Designing a minibinder against a Lachnospiraceae transcriptional regulator

The target is a helix-turn-helix transcriptional regulator from Lachnospiraceae, possibly one domain of it.

Target sequence: MQQISYNSVEDITDDIRKQIGWRIQEKRIEKGITAVDLSTYLNITANQVSRIERGCAGIDIYKLIVICKILGVSADYILFGEMKEENITISKEQFEAINGLISMFGKEKL

Starting binder, 78 residues: MEISKNRLREIGRKAYEKIVEELDGELTLETIDIIAGIAFALGSPPNEAYESAIEKGKKSKYPKVRKMAKLVEILRRN

The predicted pose of the binder on its target:
């Protein structure tokens, strides 16, 4: 009972994979590189790149190192994201647009 | 009115995930990247790839992708 449950460990890992994958995709798109381009550097399929970026597959540390070098991004960012909070000022029209985006995935979802 | 950049990015990610999940099996890798690029434009510095994704998203055959692109474009105005 003191042990972290198997489902709890899987839930944490799944969330971490999704966040890591999301940040990889972010930096790849920012650099203007396709999934096919990245797959060539990693010697895997473009579908596997997509699976990694959607959090459906993990990566080993060697692939992470290559990704960071290719994308010119820190491993800290890929692993942990941006820790710093910054606010922006938005207009009434922009506030309404944010509510429109939220409505696309349901206001009752966290 | 203020919103944190991290909150804005979370909203974009959730919208992206919802669309990709609803259209799973229908999307090409290119279309997935268009939707993702639209989301990444939220709370990010200007970038040609994100602006290209927004313009392509506004012309998407998928109504939800067009809606997301138009809303994000409003959020990108000065």
């Amino acid at each position: 009972m003191q042990q972290i449950s198997y489902n709890s460990v899987e839930d944490i890992t799944d969330d971490i994979r999704k966040q890591i994958g999301w940040r990889i995709q972010e930096k790849r798109i920012e650099k203007g590189i396709t999934a096919v381009d990245l797959s060539t550097y990693l010697n895997i399929t473009a579908n596997q790149v997509s699976r990694i970026e959607r959090g459906c597959a993990g990566i080993d540390i060697y692939k992470l190192i290559v990704i960071c070098k290719i994308l010119g991004v820190s491993a800290d960012y890929i692993l942990f994201g941006e820790m710093k909070e910054e606010n922006i000022t938005i207009s009434k029209e922009q506030f309404e647009a944010i509510n429109g985006l939220i409505s696309m995935f349901g206001k009752e979802k966290l | 009115m203020e919103i944190s950049k991290n909150r804005l990015r979370e909203i974009g990610r959730k919208a992206y995930e919802k669309i990709v999940e609803e259209l799973d099996g229908e999307l090409t890798l290119e279309t997935i990247d268009i939707i993702a690029g639209i989301a990444f434009a939220l709370g990010s510095p200007p970038n040609e790839a994100y602006e290209s994704a927004i313009e392509k998203g506004k012309k998407s055959k998928y109504p939800k992708v067009r809606k997301m692109a138009k809303l994000v474009e409003i959020l990108r105005r000065n």

The site includes a helical face around target W22, Q25 and I29, a short strand at N87 to T89, and a largely hydrophobic helix running through F105. All structures and binding effects here are computed, and would need experiments to confirm them. Each round makes two changes to the running best, initially the starting binder.

Q: Binder E2 hydrogen-bonds to target N87. Binder D33 bonds to target Q25, forms a salt bridge with R28 and lies against I29, near the like-charged E53. What verdict describes the predicted binding consequence of E2R with D33L?

A: Decline, and a steep one. The variant cannot be placed confidently on the target. Leucine cannot pair with R28, a possible cause. Neither change is kept.

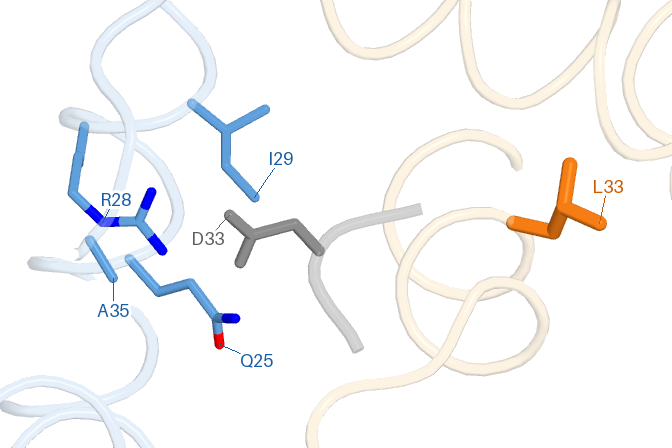
D33L overlaid on the earlier pose near target Q25, R28 and I29, with the old side chain gray, the new orange and target residues blue. In every panel, a dashed line is a polar contact in that particular model; the text goes by what most predictions agree on, which may be fewer bonds.

Q: Binder N6 hydrogen-bonds to target E85 and the K84 backbone, while binder F40 rests on target W22, Q25, E26 and I29. Is weaker binding predicted for N6R with F40H?

A: No; better binding is predicted, and this becomes the running best. R6 forms a salt bridge with target E85. H40 still lies against target W22 and adds hydrogen bonds to Q25 and the E26 backbone. Either the charge pairing or the polar ring could explain the gain.

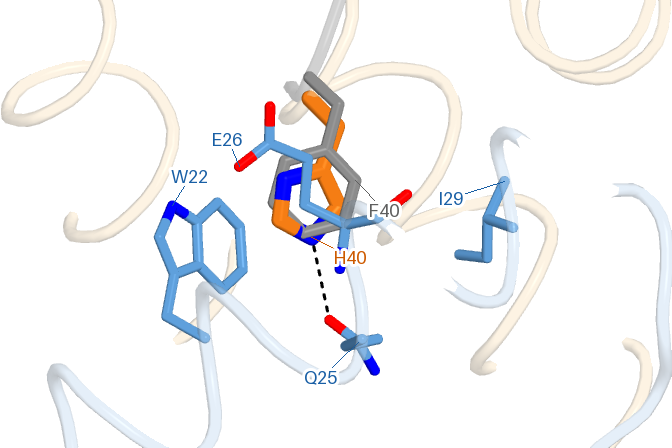
F40H beside target W22, Q25, E26 and I29.

Q: Binder V20 grazes target R54, and binder R76 grazes target Q94. What do V20I and R76N do to predicted affinity?

A: They leave it about unchanged and are dropped. I20 still only brushes R54, and N76 has no lasting contact, so both positions seem peripheral.

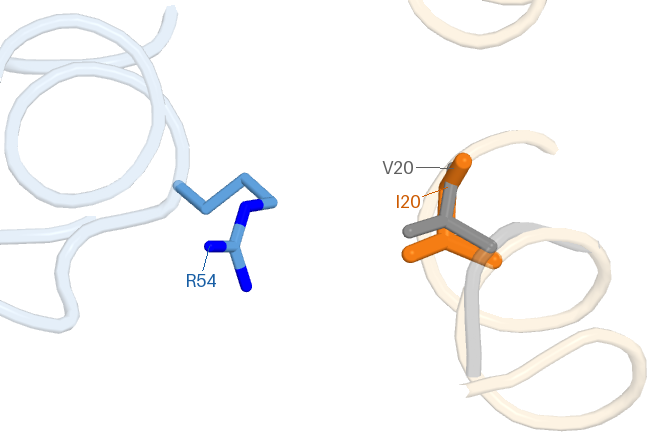
V20I near target R54.

Q: Binder A15 touches target F105, and binder H40 bonds to target Q25 and the E26 backbone. In what direction, if any, would A15L with H40K move predicted binding?

A: Downward, so neither stays. L15 reaches target L101 and M104 as well, but K40 loses the E26 backbone bond. A flexible lysine may fit here less well than a ring, though the two effects are not separated.

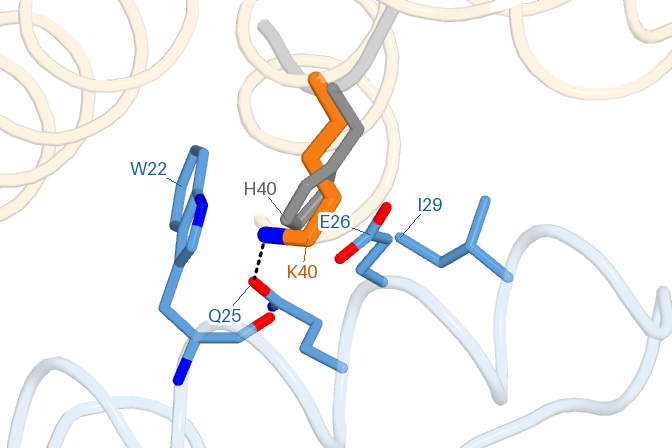
H40K beside target W22, Q25 and E26.

Q: Binder E2 now only skims the target strand, and binder L71 sits on target A97, G100 and L101. What is the expected binding consequence of E2Q with L71M?

A: None to speak of, and the running best stands. Q2 meets target I88, while M71 keeps G100 and L101 but loses A97. Methionine appears to be an adequate hydrophobic substitute.

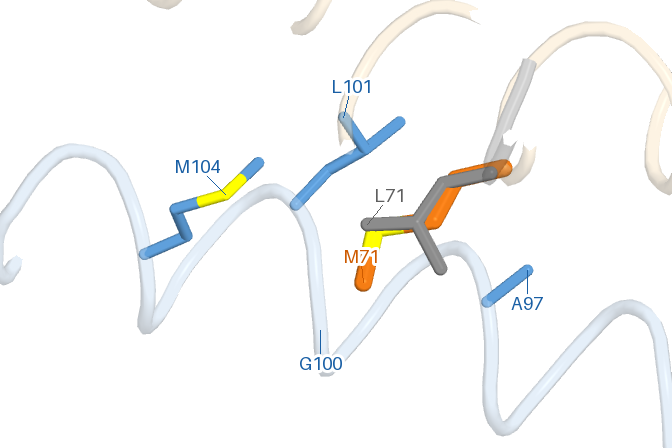
L71M near target A97, G100 and L101.

Q: Binder R13 pairs with target D15 and leans on W22, while binder A36 touches target Q25. Would R13A with A36K be expected to bind less well?

A: Yes, much weaker binding is predicted, and both are discarded. A13 keeps the W22 contact but loses the salt bridge, and K36 brings positive charge close to target R28. Both electrostatic effects could hurt.

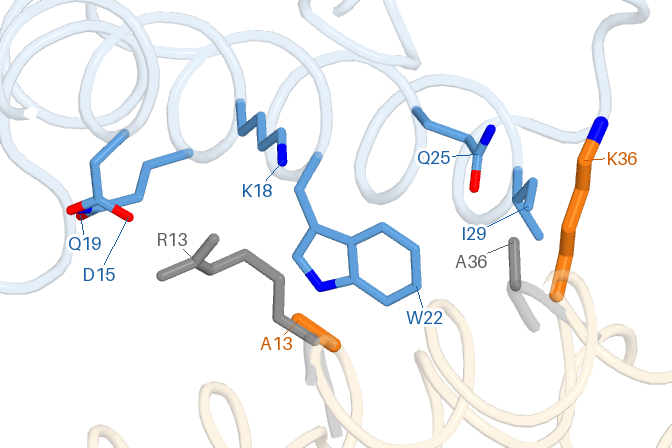
R13A and A36K among target D15, W22 and Q25.

Q: Binder R9 lightly touches target W22 and E82, and binder A36 meets target Q25. What happens to predicted affinity with R9A and A36Y?

A: It falls, so the pair is dropped. A9 has no steady contact. Y36 spreads over target W22, Q25, E26 and I29 and adds backbone hydrogen bonds, but binder A39 loses W22 and binder H40 its Q25 bond. The large ring may crowd its neighbours, or the arginine may be missed.

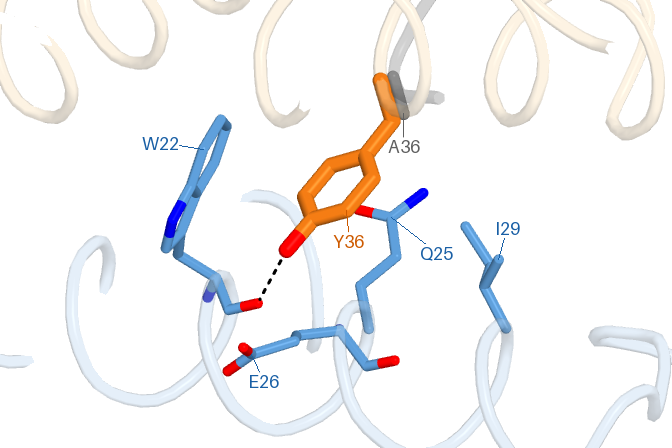
A36Y beside target W22, Q25, E26 and I29.

Q: Binder E2 skims the target strand, and binder L71 covers target A97, G100 and L101. Which way, if at all, would E2R with L71F move modelled binding?

A: It stays about put, and neither is kept. R2 hydrogen-bonds to target T89, and F71 extends to M104. Since E2R seems tolerated here, D33L becomes the likelier cause of the first round's decline.

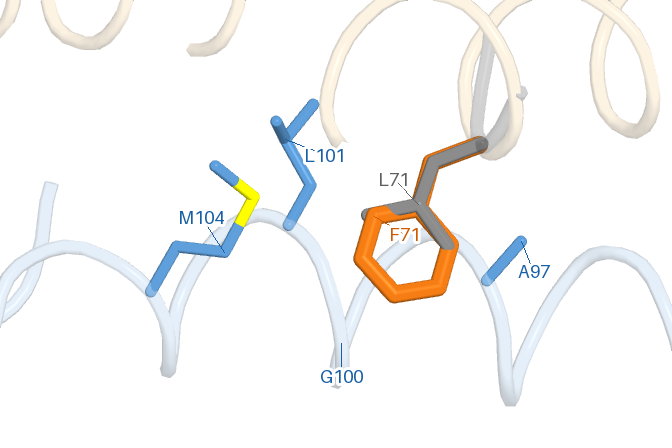
L71F against target A97, G100, L101 and M104.

Q: Binder Y16 lies against target W22 and R54 and bonds to Q25, while binder D33 pairs with target R28. What word sums up the predicted binding effect of Y16K with D33F?

A: Decline, a large one, with no reliable bound structure. Both are discarded. A hydrophobic residue again removes the partner of R28, but losing the tyrosine ring could matter as much.

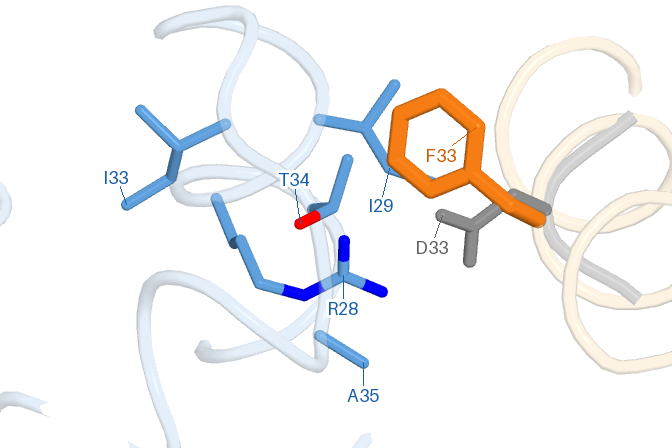
D33F overlaid on the earlier pose near target R28, I29 and A35.

Q: Binder I11 contacts target L101 and I102, and binder M68 brushes target L101 and M104. Is poorer binding expected from I11V with M68D?

A: Yes, it is predicted to be far poorer, and the binder's placement becomes uncertain. Neither stays. Aspartate beside a hydrophobic surface is probably costly, and the shorter valine may also leave a gap.

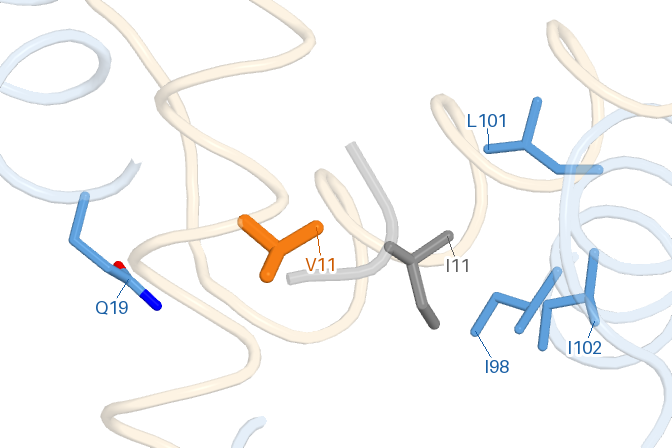
I11V overlaid on the earlier pose near target I98, L101 and I102.

Q: Binder V20 grazes target R54, and binder L42 just reaches target L101. What do V20I and L42M do to computed affinity?

A: They leave it much the same and are set aside. I20 remains marginal. M42 settles against target L101 while binder I11 loses that contact, perhaps an even trade.

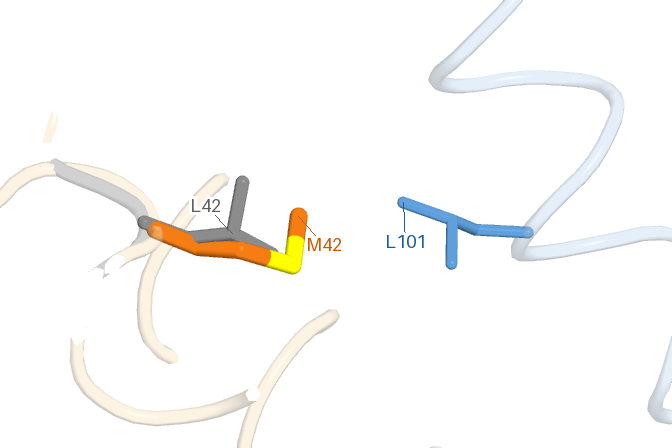
L42M beside target L101.

Q: Binder R7 brushes target I102, and binder A15 touches target F105. In what direction, if any, would R7L with A15I shift predicted binding?

A: No clear direction, so the running best stands. L7 makes no stable contact. I15 adds target L101, but binder I11 loses L101 and I102, which may offset it.

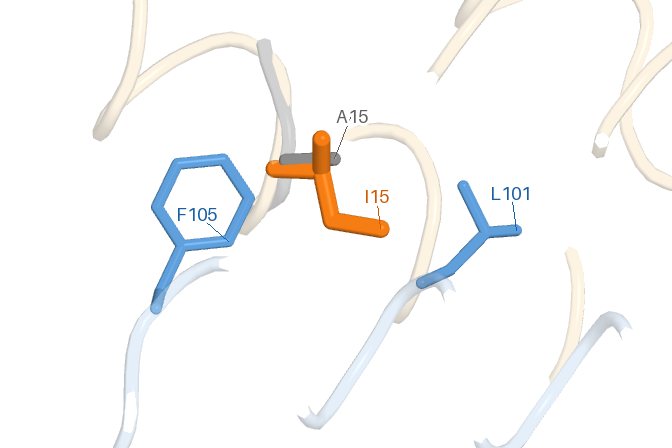
A15I near target L101 and F105.

Q: Binder A15 touches target F105. Binder L75 rests on target Q94, A97 and I98, its backbone bonding to Q94. What is the expected binding consequence of A15W with L75M?

A: Negligible, and neither is kept. W15 adds target M104, and M75 reproduces the leucine's contacts. Position 15 seems to accept bulk without benefit, which shifts suspicion in the fourth round toward H40K.

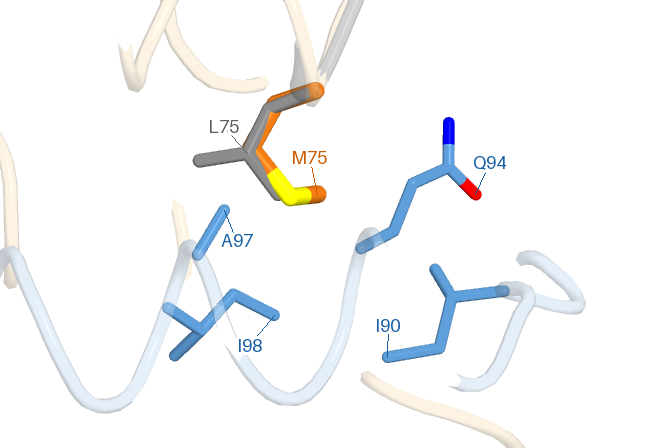
L75M beside target Q94, A97 and I98.

Q: Binder A49 touches target I29, and binder L75 rests on target Q94, A97 and I98. Is the variant with A49N and L75V predicted to bind less well?

A: No; better binding is expected, and this becomes the running best. N49 hydrogen-bonds to the backbone of target E30, and binder Y50 gains a bond to that of E26. V75 keeps target A97, I98 and the bond to Q94. The added polar anchoring is a plausible reason.

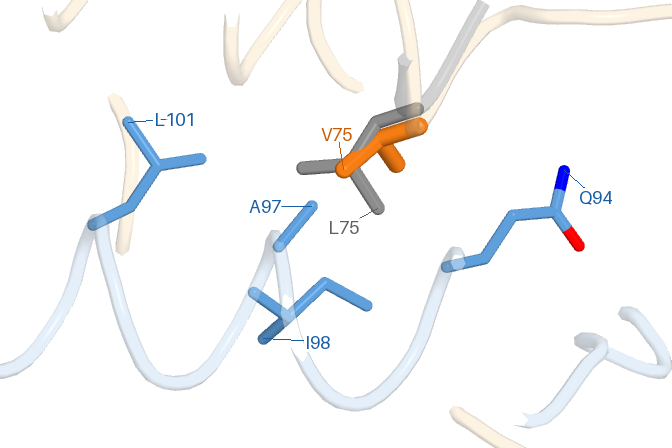
L75V near target Q94, A97 and I98.

Q: Binder D24 has no steady target contact, and binder V75 touches target A97 and I98 and bonds to Q94. What do D24E and V75L do to predicted affinity?

A: They leave it roughly unchanged and are not adopted. E24 also lacks steady contact, and L75 again leans on target Q94. That restoring leucine costs nothing evident suggests A49N drove the previous gain.

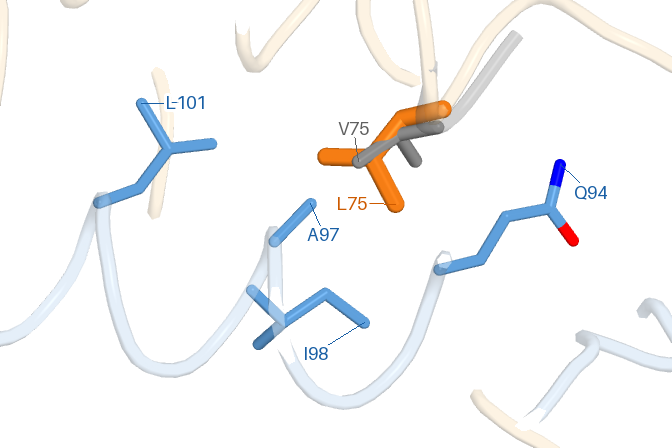
V75L near target Q94, A97 and I98.

Q: Binder A36 touches target Q25, and binder M68 touches target M104. Which way, if any, would A36G with M68F move expected binding?

A: It stays about level, and neither is kept. G36 only skims target Q25 and I29, while F68 contacts L101 and M104. Position 36 seems to tolerate a small residue, and position 68 another hydrophobic one.

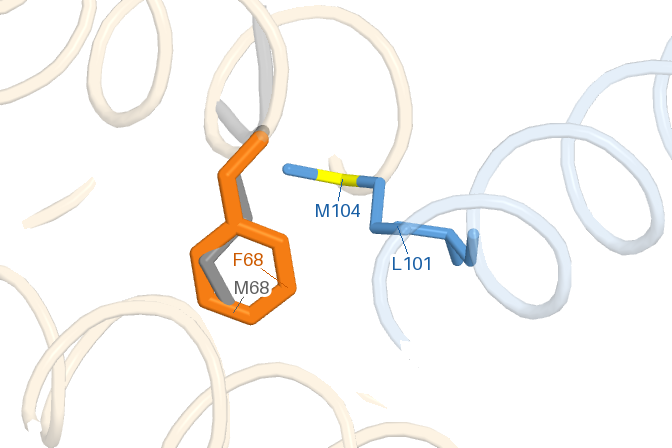
M68F against target L101 and M104.

The overall best carries N6R, F40H, A49N and L75V, and is predicted to bind better than the start, with a confidently modelled interface.

Final binder: MEISKRRLREIGRKAYEKIVEELDGELTLETIDIIAGIAHALGSPPNENYESAIEKGKKSKYPKVRKMAKLVEIVRRN

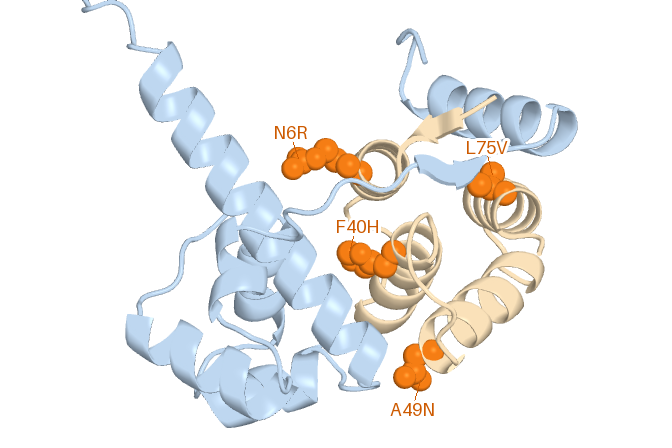
The final complex, with the target pale blue, the binder pale orange and changed side chains as orange spheres.

On the target face from W22 to E30, the predictions favor binder rings at 16 and 40 that can also hydrogen-bond, aspartate at 33 opposite target R28, a small residue at 36, and asparagine at 49. Binder M1, I3 and K5 pair through their backbones with target I90, I88 and E86, while R6 supplies a positive partner for target E85.

Along target A97 to F105, they favor hydrophobic side chains at binder 11, 68, 71 and 75, with little reward for extra bulk. They argue against hydrophobic residues at 33, large or positive ones at 36, lysine at 16 or 40, stripping R13, and an acid at 68, though each of these was tested only alongside another change.